# Recognition of a pyrophosphokinase by a nanobody

The target is 2-amino-4-hydroxy-6-hydroxymethyldihydropteridine pyrophosphokinase from Spirochaetota.

Target sequence: MENIAYFSLGSNIEPSLQYLKDGLHELSKKFTCQSISSVYKTQPVGDTDQPFFLNICAKYTTSMNDPFEVLAIINEIETKLGRIRNPLRTKGPRVIDIDILLFNTMDIKTDRLIIPHSSMFERNFVLIPLLDILDEEKKNDYKILECIARNPQLIVEKLEKIRFDR

Starting nanobody, numbered sequentially along the chain: QVQLQESGGGLVQAGGSLRLSCAASAAISSLNLVGWYRQAPGKERAAAAAAVVGGGGTAADSVKGRFTISRDNAKNTVYLQMNSLKPEDTAVYYCAALRMGSLVDLYWGQGTQVTVSS

Predicted complex (target, then binder):
């Protein structure tokens, strides 16, 4: 009884690459890593004074059947890795953001959790790393290239010399 | 490595037209997506128009009806036809491409300046 979960991880606080590595490490304590995307450098949305983000996607498997339990684990990991400050309304960078993108083929629409993730199809900094790890059939089913074509392109660079090991 | 080279930018009066060209060093048919993106000073890089290779092209909502993407596979060139230009279209215009292999490859041109005077 093996479930497939896809995650997006992002950080714009130095050392952002290490925070992504730490996020993957924490996820690997709870779930089994299958693949990790390349690392992409992304222009921040709206506020050009913030540092660039580093973004990745990762594919994991789990025996957990309830995506709300997976969400709770993600929230614990984000808390554990810390927020540098209390939420500021306009300019409080986080150390790491982790989102559930997909959980098997489930379609969930609640106030606490939406799967497929509600914003993923408008975000090339999610969709492009996801292309590195998503099966060809799912790329077509979700029309990923068509979404990428119409979305803003905030990715400025693929970090060619950096890959995370599973 | 795919090289992308833009041309056709410049200064134009409001209401005028420009045609941007993007020459690719590889066959356009070997790419999965080609597009034009623009960045005005202090703003995010935004879509102008893009096309999935093998499919139709789509202009961004802000320029719908004024900009048209096309391509010539024989010349390995992607075009952006820009009509009814407005001062707010002033930006650096970038050609971009995406190729899916075992991993995604992204390609950007160096950009061409378009300036629309009122």
């Amino acid at each position: 009884m093996e479930n497939i979960a896809y995650f997006s991880l992002g950080s714009n606080i130095e050392p952002s690459l290490q925070y992504l590595k730490d996020g993957l490490h924490e996820l690997s304590k709870k779930f089994t890593c299958q693949s990790i995307s390349s690392v992409y450098k992304t222009q921040p949305v709206g506020d050009t004074d913030q540092p660039f983000f580093l973004n990745i996607c990762a594919k994991y498997t789990t025996s957990m059947n309830d995506p709300f339990e997976v969400l709770a684990i993600i929230n614990e990991i984000e808390t554990k890795l810390g927020r540098i400050r209390n939420p500021l309304r306009t300019k409080g960078p986080r150390v790491i953001d982790i989102d559930i993108l997909l959980f098997n083929t489930m379609d969930i629409k609640t106030d606490r959790l939406i799967i497929p993730h509600s914003s993923m199809f408008e975000r090339n900094f999610v969709l492009i790393p996801l292309l590195d790890i998503l099966d060809e059939e799912k790329k077509n089913d979700y029309k990923i290239l068509e979404c990428i074509a119409r979305n803003p392109q905030l990715i400025v660079e693929k970090l060619e010399k950096i890959r995370f090991d599973r | 490595q795919v090289q992308l080279q833009e041309s056709g930018g410049g200064l134009v009066q409001a209401g005028g037209s420009l045609r941007l060209s993007c020459a690719a060093s590889a066959a356009i048919s070997s790419l999965n997506l080609v597009g034009w993106y623009r960045q005005a000073p202090g703003k995010e890089r935004a879509a102008a128009a893009a096309a999935v290779v093998g499919g139709g092209g789509t202009a961004a909502d802000s320029v719908k009806g004024r900009f048209t993407i096309s391509r010539d596979n024989a010349k390995n060139t992607v075009y952006l036809q820009m009509n009814s230009l407005k001062p707010e279209d002033t930006a650096v215009y970038y050609c971009a491409a995406l190729r899916m292999g075992s991993l995604v490859d992204l390609y950007w041109g160096q950009g061409t300046q378009v300036t629309v005077s009122s």

All structures, and all judgments of whether a change helps or harms binding, are computed rather than measured.

## Variant 1: N32G + L106G

In the starting design, the initial baseline, binder N32 (CDR1) touches target L145, and binder L106 (CDR3) rests against target Y40 and I155. Replacing both with glycine is predicted to be strongly unfavorable for binding. No reliable complex emerges, plausibly because glycine removes both contacting side chains and loosens the loops.

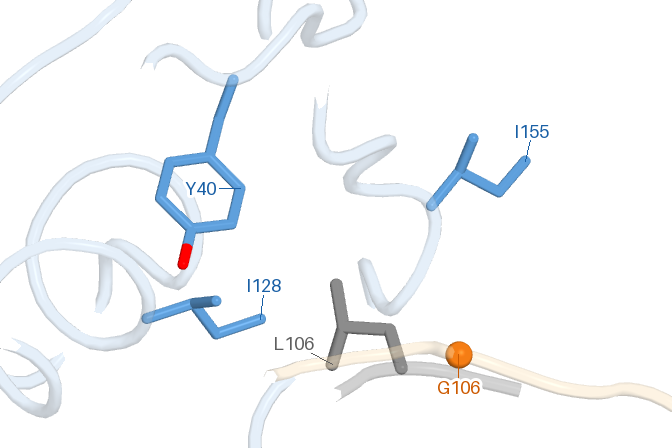
L106G beside target Y40, I128 and I155; close-ups show old side chains in gray, new ones in orange and target residues in blue. The close-ups each come from a single predicted structure, whose polar contacts are dashed; the description keeps to bonds found in a majority of the models.

## Variant 2: A50H + V104Y

Binder A50 (CDR2) meets target A149. Binder V104 (CDR3) contacts target L131, while its backbone hydrogen-bonds to target D132 and K158. Compared with the baseline, A50H + V104Y produces much looser predicted binding. The binder cannot be placed with confidence; rings may be too bulky for sites that hold small side chains.

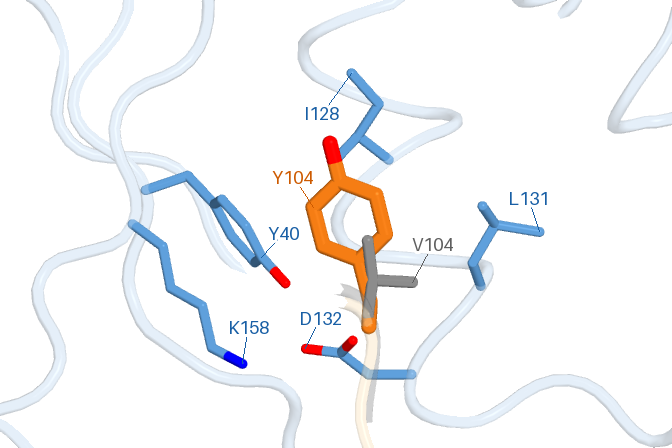
V104Y with target Y40, I128, L131, D132 and K158.

## Variant 3: L33I + A50I

Binder L33 (CDR1) lies against the target's helical I148 and A149, the latter shared with binder A50. Once both become isoleucine, the modelled interaction is undermined. I33 trades target A149 for L145, I50 keeps A149, and framework contacts rearrange. Both side chains remain nonpolar, so the likely fault is their β-branched shape or the added bulk at 50.

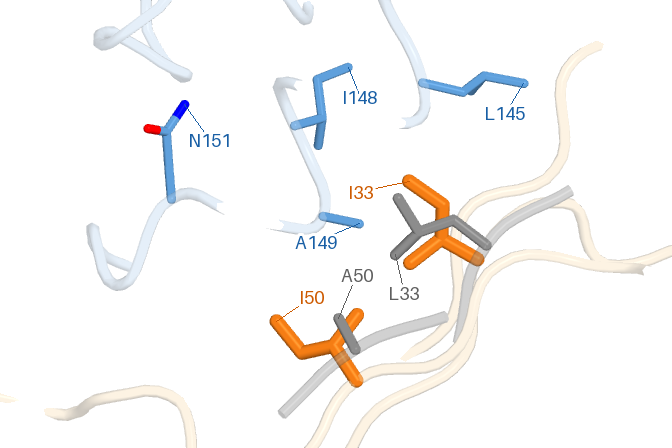
L33I + A50I with target L145, I148, A149 and N151.

## Variant 4: L98F + L106V

In CDR3, binder L98 touches target L131, and binder L106 touches target Y40 and I155. In the baseline, this pair of substitutions appears highly unfavorable to predicted binding. No dependable pose is found. Phenylalanine may crowd its site, or valine may fall short of leucine's partners.

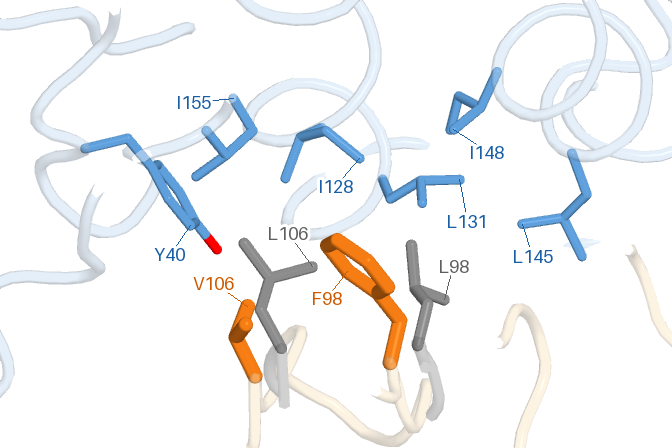
L98F + L106V with target Y40, I128, L131, L145, I148 and I155.

## Variant 5: I28S + V104T

Binder I28 (CDR1) has no lasting target contact, whereas binder V104 adjoins target L131. I28S + V104T is predicted to render the binder far less sticky toward the target, and its placement becomes uncertain. Threonine resembles valine in shape but brings a hydroxyl to a nonpolar contact, a likely cost. I28 could also matter by supporting its own loop.

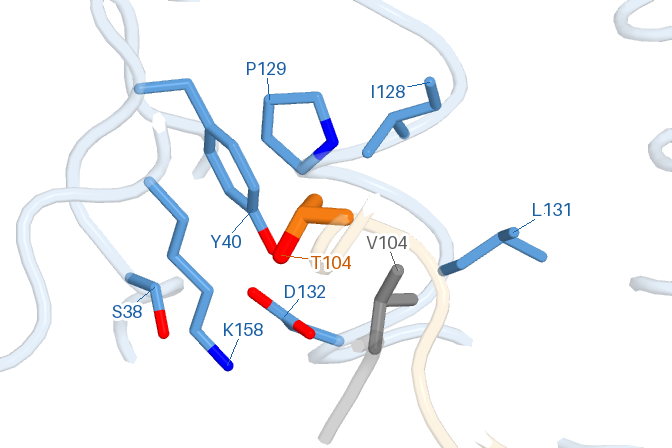
V104T, laid onto the baseline's pose, with target Y40, I128, L131, D132 and K158.

## Variant 6: L103F + D105H

In CDR3, binder L103 lies against target D132 and R163, and binder D105 forms a salt bridge with target K158 while sitting near the like-charged E160. The computed effect of L103F + D105H on binding is strongly unfavorable. The binder shifts, F103 retains only R163, and H105 merely grazes K158. Losing the D132 contact, the salt bridge or both may be responsible.

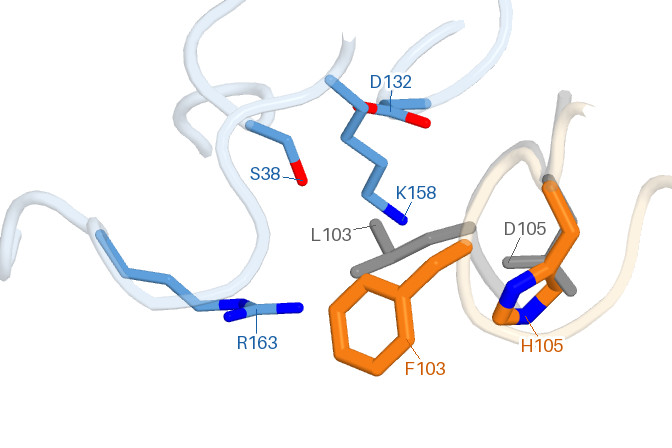
L103F + D105H with target S38, D132, K158 and R163.

## Variant 7: L98I + L103Y

Binder L98 contacts target L131, and binder L103 spans target D132 and R163. Relative to the baseline, L98I + L103Y produces tighter predicted binding, and it becomes the new baseline. I98 now meets target I128, while Y103 keeps both of leucine's partners. Tyrosine plausibly suits this charged spot by offering a broad ring with a polar tip, though the gain cannot be assigned to either substitution alone.

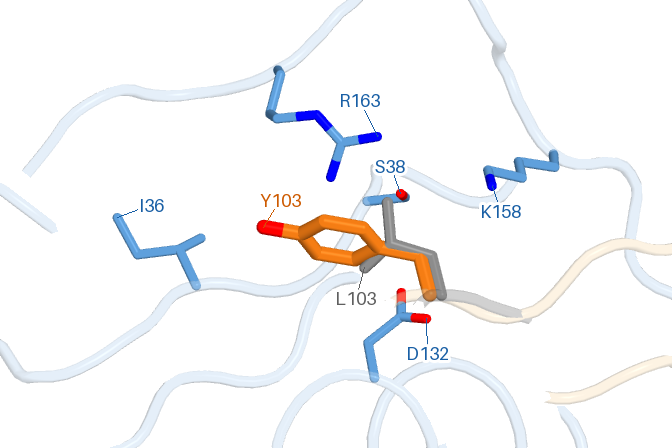
L103Y with target I36, S38, D132, K158 and R163.

## Variant 8: G56E + M100L

Binder G56 (CDR2) makes no steady contact with the target, and binder M100 (CDR3) sits against target L131 and L145. Once G56E + M100L is made, the modelled interaction is strengthened, and both substitutions are carried forward.

L100 keeps the same partners, and E56 stays clear of the target. Binder V104 gains target I128 and framework E44 gains target Q43, while the salt bridge from binder D105 to target K158 is lost. Leucine, less flexible than methionine, may seat the loop better, but a contribution from E56 cannot be excluded.

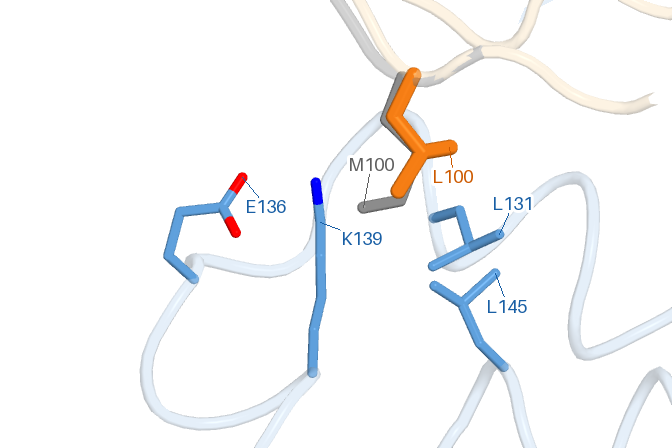
M100L with target L131, E136, K139 and L145.

## Variant 9: Y103S + V104K

In the present baseline, binder Y103 contacts target D132 and R163 and hydrogen-bonds to the arginine, while binder V104 nestles against target I128 and L131. Y103S + V104K seems, by prediction, very unfavorable to binding. No convincing complex forms, probably because serine gives up the ring's surface or lysine brings charge to a nonpolar patch.

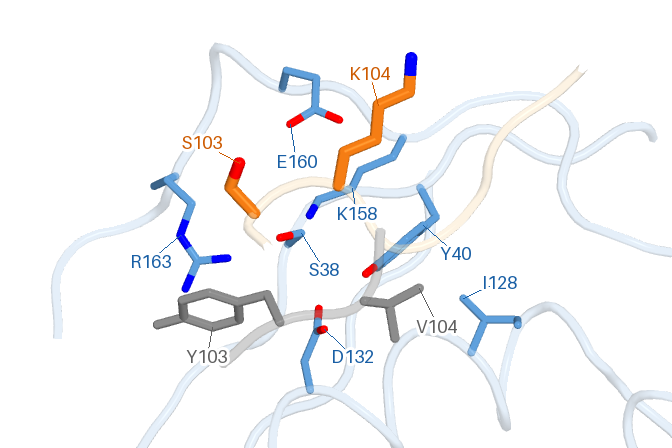
Y103S + V104K, laid onto the baseline's pose, with target Y40, I128, D132, K158 and R163.

## Variant 10: V104N + L106F

Binder V104 contacts target I128 and L131, and binder L106 now lies along target I155 and E157. These substitutions are expected to make the binder much less sticky toward the target. Its position is unresolved. Asparagine is probably a poor partner for aliphatic side chains, and phenylalanine may not fit leucine's space.

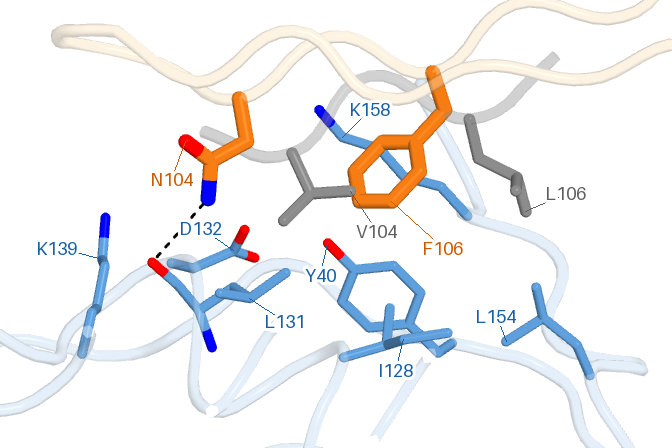
V104N + L106F with target Y40, I128, L131, D132, L154 and K158.

## Variant 11: L33Q + A50S

Binder L33 covers target I148 and A149, and binder A50 also touches A149. The predicted effect of L33Q + A50S on binding is severely unfavorable, with no trustworthy pose. Both substitutions add polar groups against a nonpolar helix face, where they would likely shed water without finding hydrogen-bond partners.

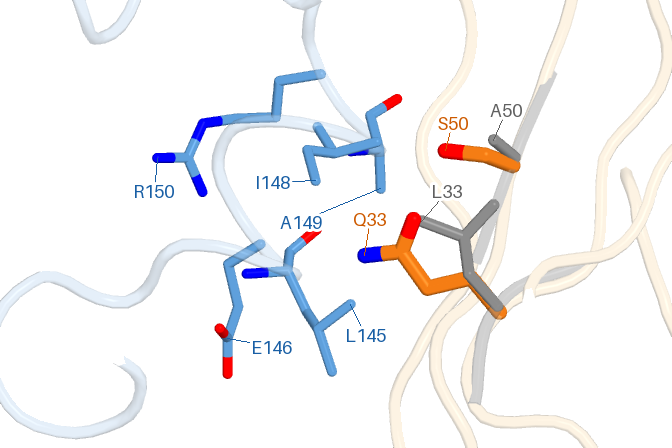
L33Q + A50S, laid onto the baseline's pose, with target L145, E146, I148, A149 and R150.

## Variant 12: T58N + L100F

Binder T58 (CDR2) leans on target R150, and binder L100 on target L131 and L145. Against the baseline, T58N + L100F produces far looser computed binding. N58 only brushes target A149 and R150. F100 keeps leucine's partners and reaches target K139, but binder N32 loses target L145 and binder V104 loses target I128. The larger ring may gain its contact by displacing its neighbors.

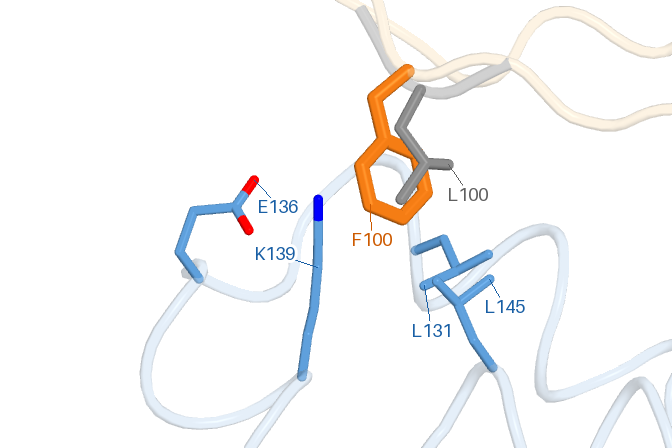
L100F with target L131, E136, K139 and L145.

## Variant 13: I98K + Y103K

Binder I98 touches target I128, and binder Y103 engages target D132 and R163. With lysine at both positions, the predicted interaction is badly undermined and no reliable arrangement is found. K98 would put charge against a hydrophobic residue, and any attraction of K103 to D132 may be offset by repulsion from R163.

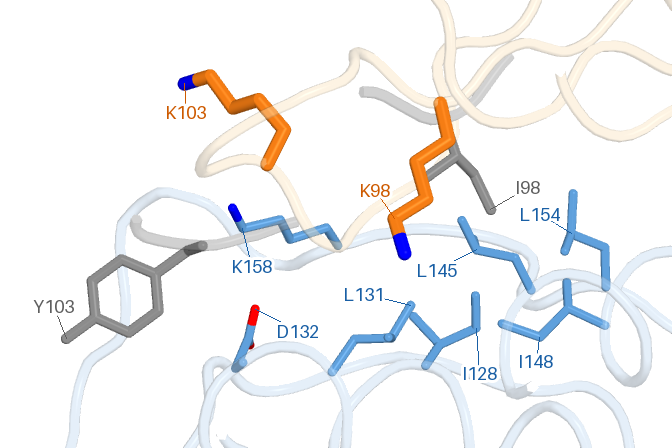
I98K + Y103K, laid onto the baseline's pose, with target I128, L131, D132, L145 and K158.

## Variant 14: Y103Q + D105G

Binder Y103 rests on target D132 and R163, while binder D105 now only skims target K158. In the baseline, Y103Q + D105G appears markedly unfavorable to modelled binding. Q103 loses R163 and makes only glancing contact with D132 and K158, and G105 has no steady partner. Polarity alone probably cannot replace the ring, although glycine may also slacken the loop.

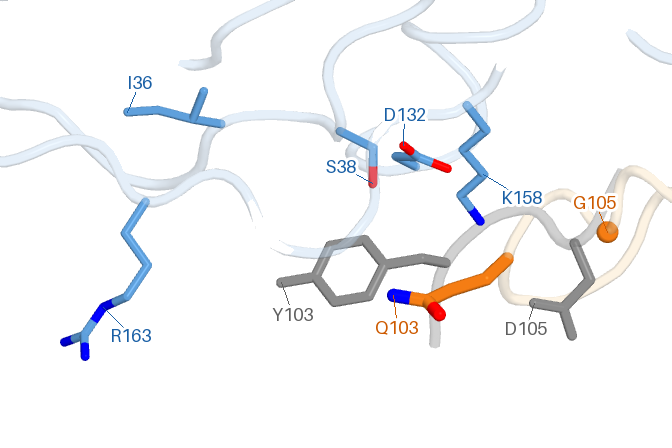
Y103Q + D105G with target I36, S38, D132, K158 and R163.

## Variant 15: V52F + Y103D

Binder V52 (CDR2) contacts target L145 and E146, and binder Y103 spans target D132 and R163. The pair is predicted to leave the binder far less sticky toward the target. F52 loses L145, and D103 forms a salt bridge with R163 but sits near the like-charged D132. The binder also loses nonpolar contacts with target I128, L154 and I155. The new ion pair apparently cannot repay the repulsion and lost packing.

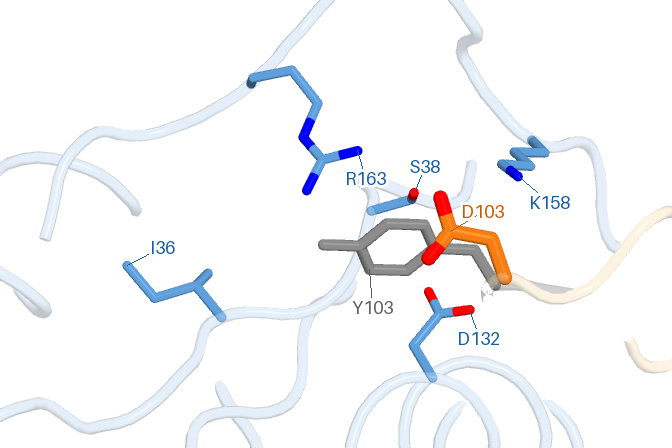
Y103D with target I36, S38, D132, K158 and R163.

## Variant 16: A51V + L100M

Binder A51 (CDR2) lightly touches target A149, and binder L100 contacts target L131 and L145. The computed effect of A51V + L100M on binding is unfavorable. V51 has no steady contact, and M100 keeps leucine's partners. The salt bridge from binder D105 to target K158 returns, but binder V104 loses target I128. This mirrors variant 8 and suggests that leucine helps seat V104, although A51V may share the blame.

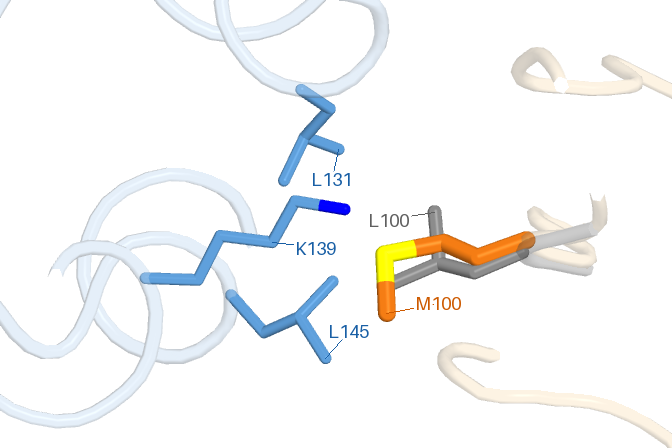
L100M with target L131, K139 and L145.

## The resulting design

The best design is variant 8, which carries G56E + L98I + M100L + L103Y and is predicted to bind better than the starting nanobody, with a confidently modelled interface.

Final sequence: QVQLQESGGGLVQAGGSLRLSCAASAAISSLNLVGWYRQAPGKERAAAAAAVVGGEGTAADSVKGRFTISRDNAKNTVYLQMNSLKPEDTAVYYCAAIRLGSYVDLYWGQGTQVTVSS

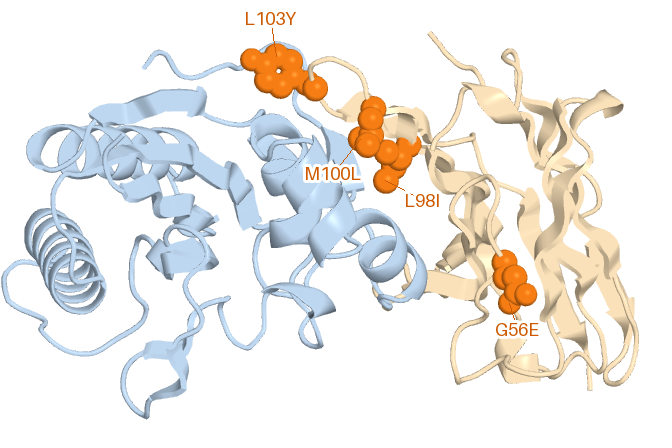
The whole final complex, with the target in pale blue, the binder in pale orange and side chains that differ from the start as orange spheres.

## What the target asks of a binder

Because substitutions came in pairs, preferences at single positions are inferences. The predictions favor aliphatic CDR3 side chains against target I128, L131 and L145: isoleucine at binder position 98, leucine at 100 and valine at 104, whose backbone also hydrogen-bonds to target D132 and K158. At 103 they favor tyrosine, which lies across target D132 and R163 and can hydrogen-bond to the arginine.

Along the target helix from L145 to R150, they favor keeping binder N32, L33, A50, V52 and T58, with small or aliphatic side chains facing the nonpolar residues. Binder L106 is best retained against target I155 and E157. Framework Y37, A47 and W108 complete the interface around target P152, L154 and V156.

The predictions argue against polar or charged groups at binder positions 33, 50, 98 and 104, rings in place of the aliphatic contacts, and small or charged residues at 103. They also discourage trading close nonpolar packing for a salt bridge, since the favored design does without the one it started with.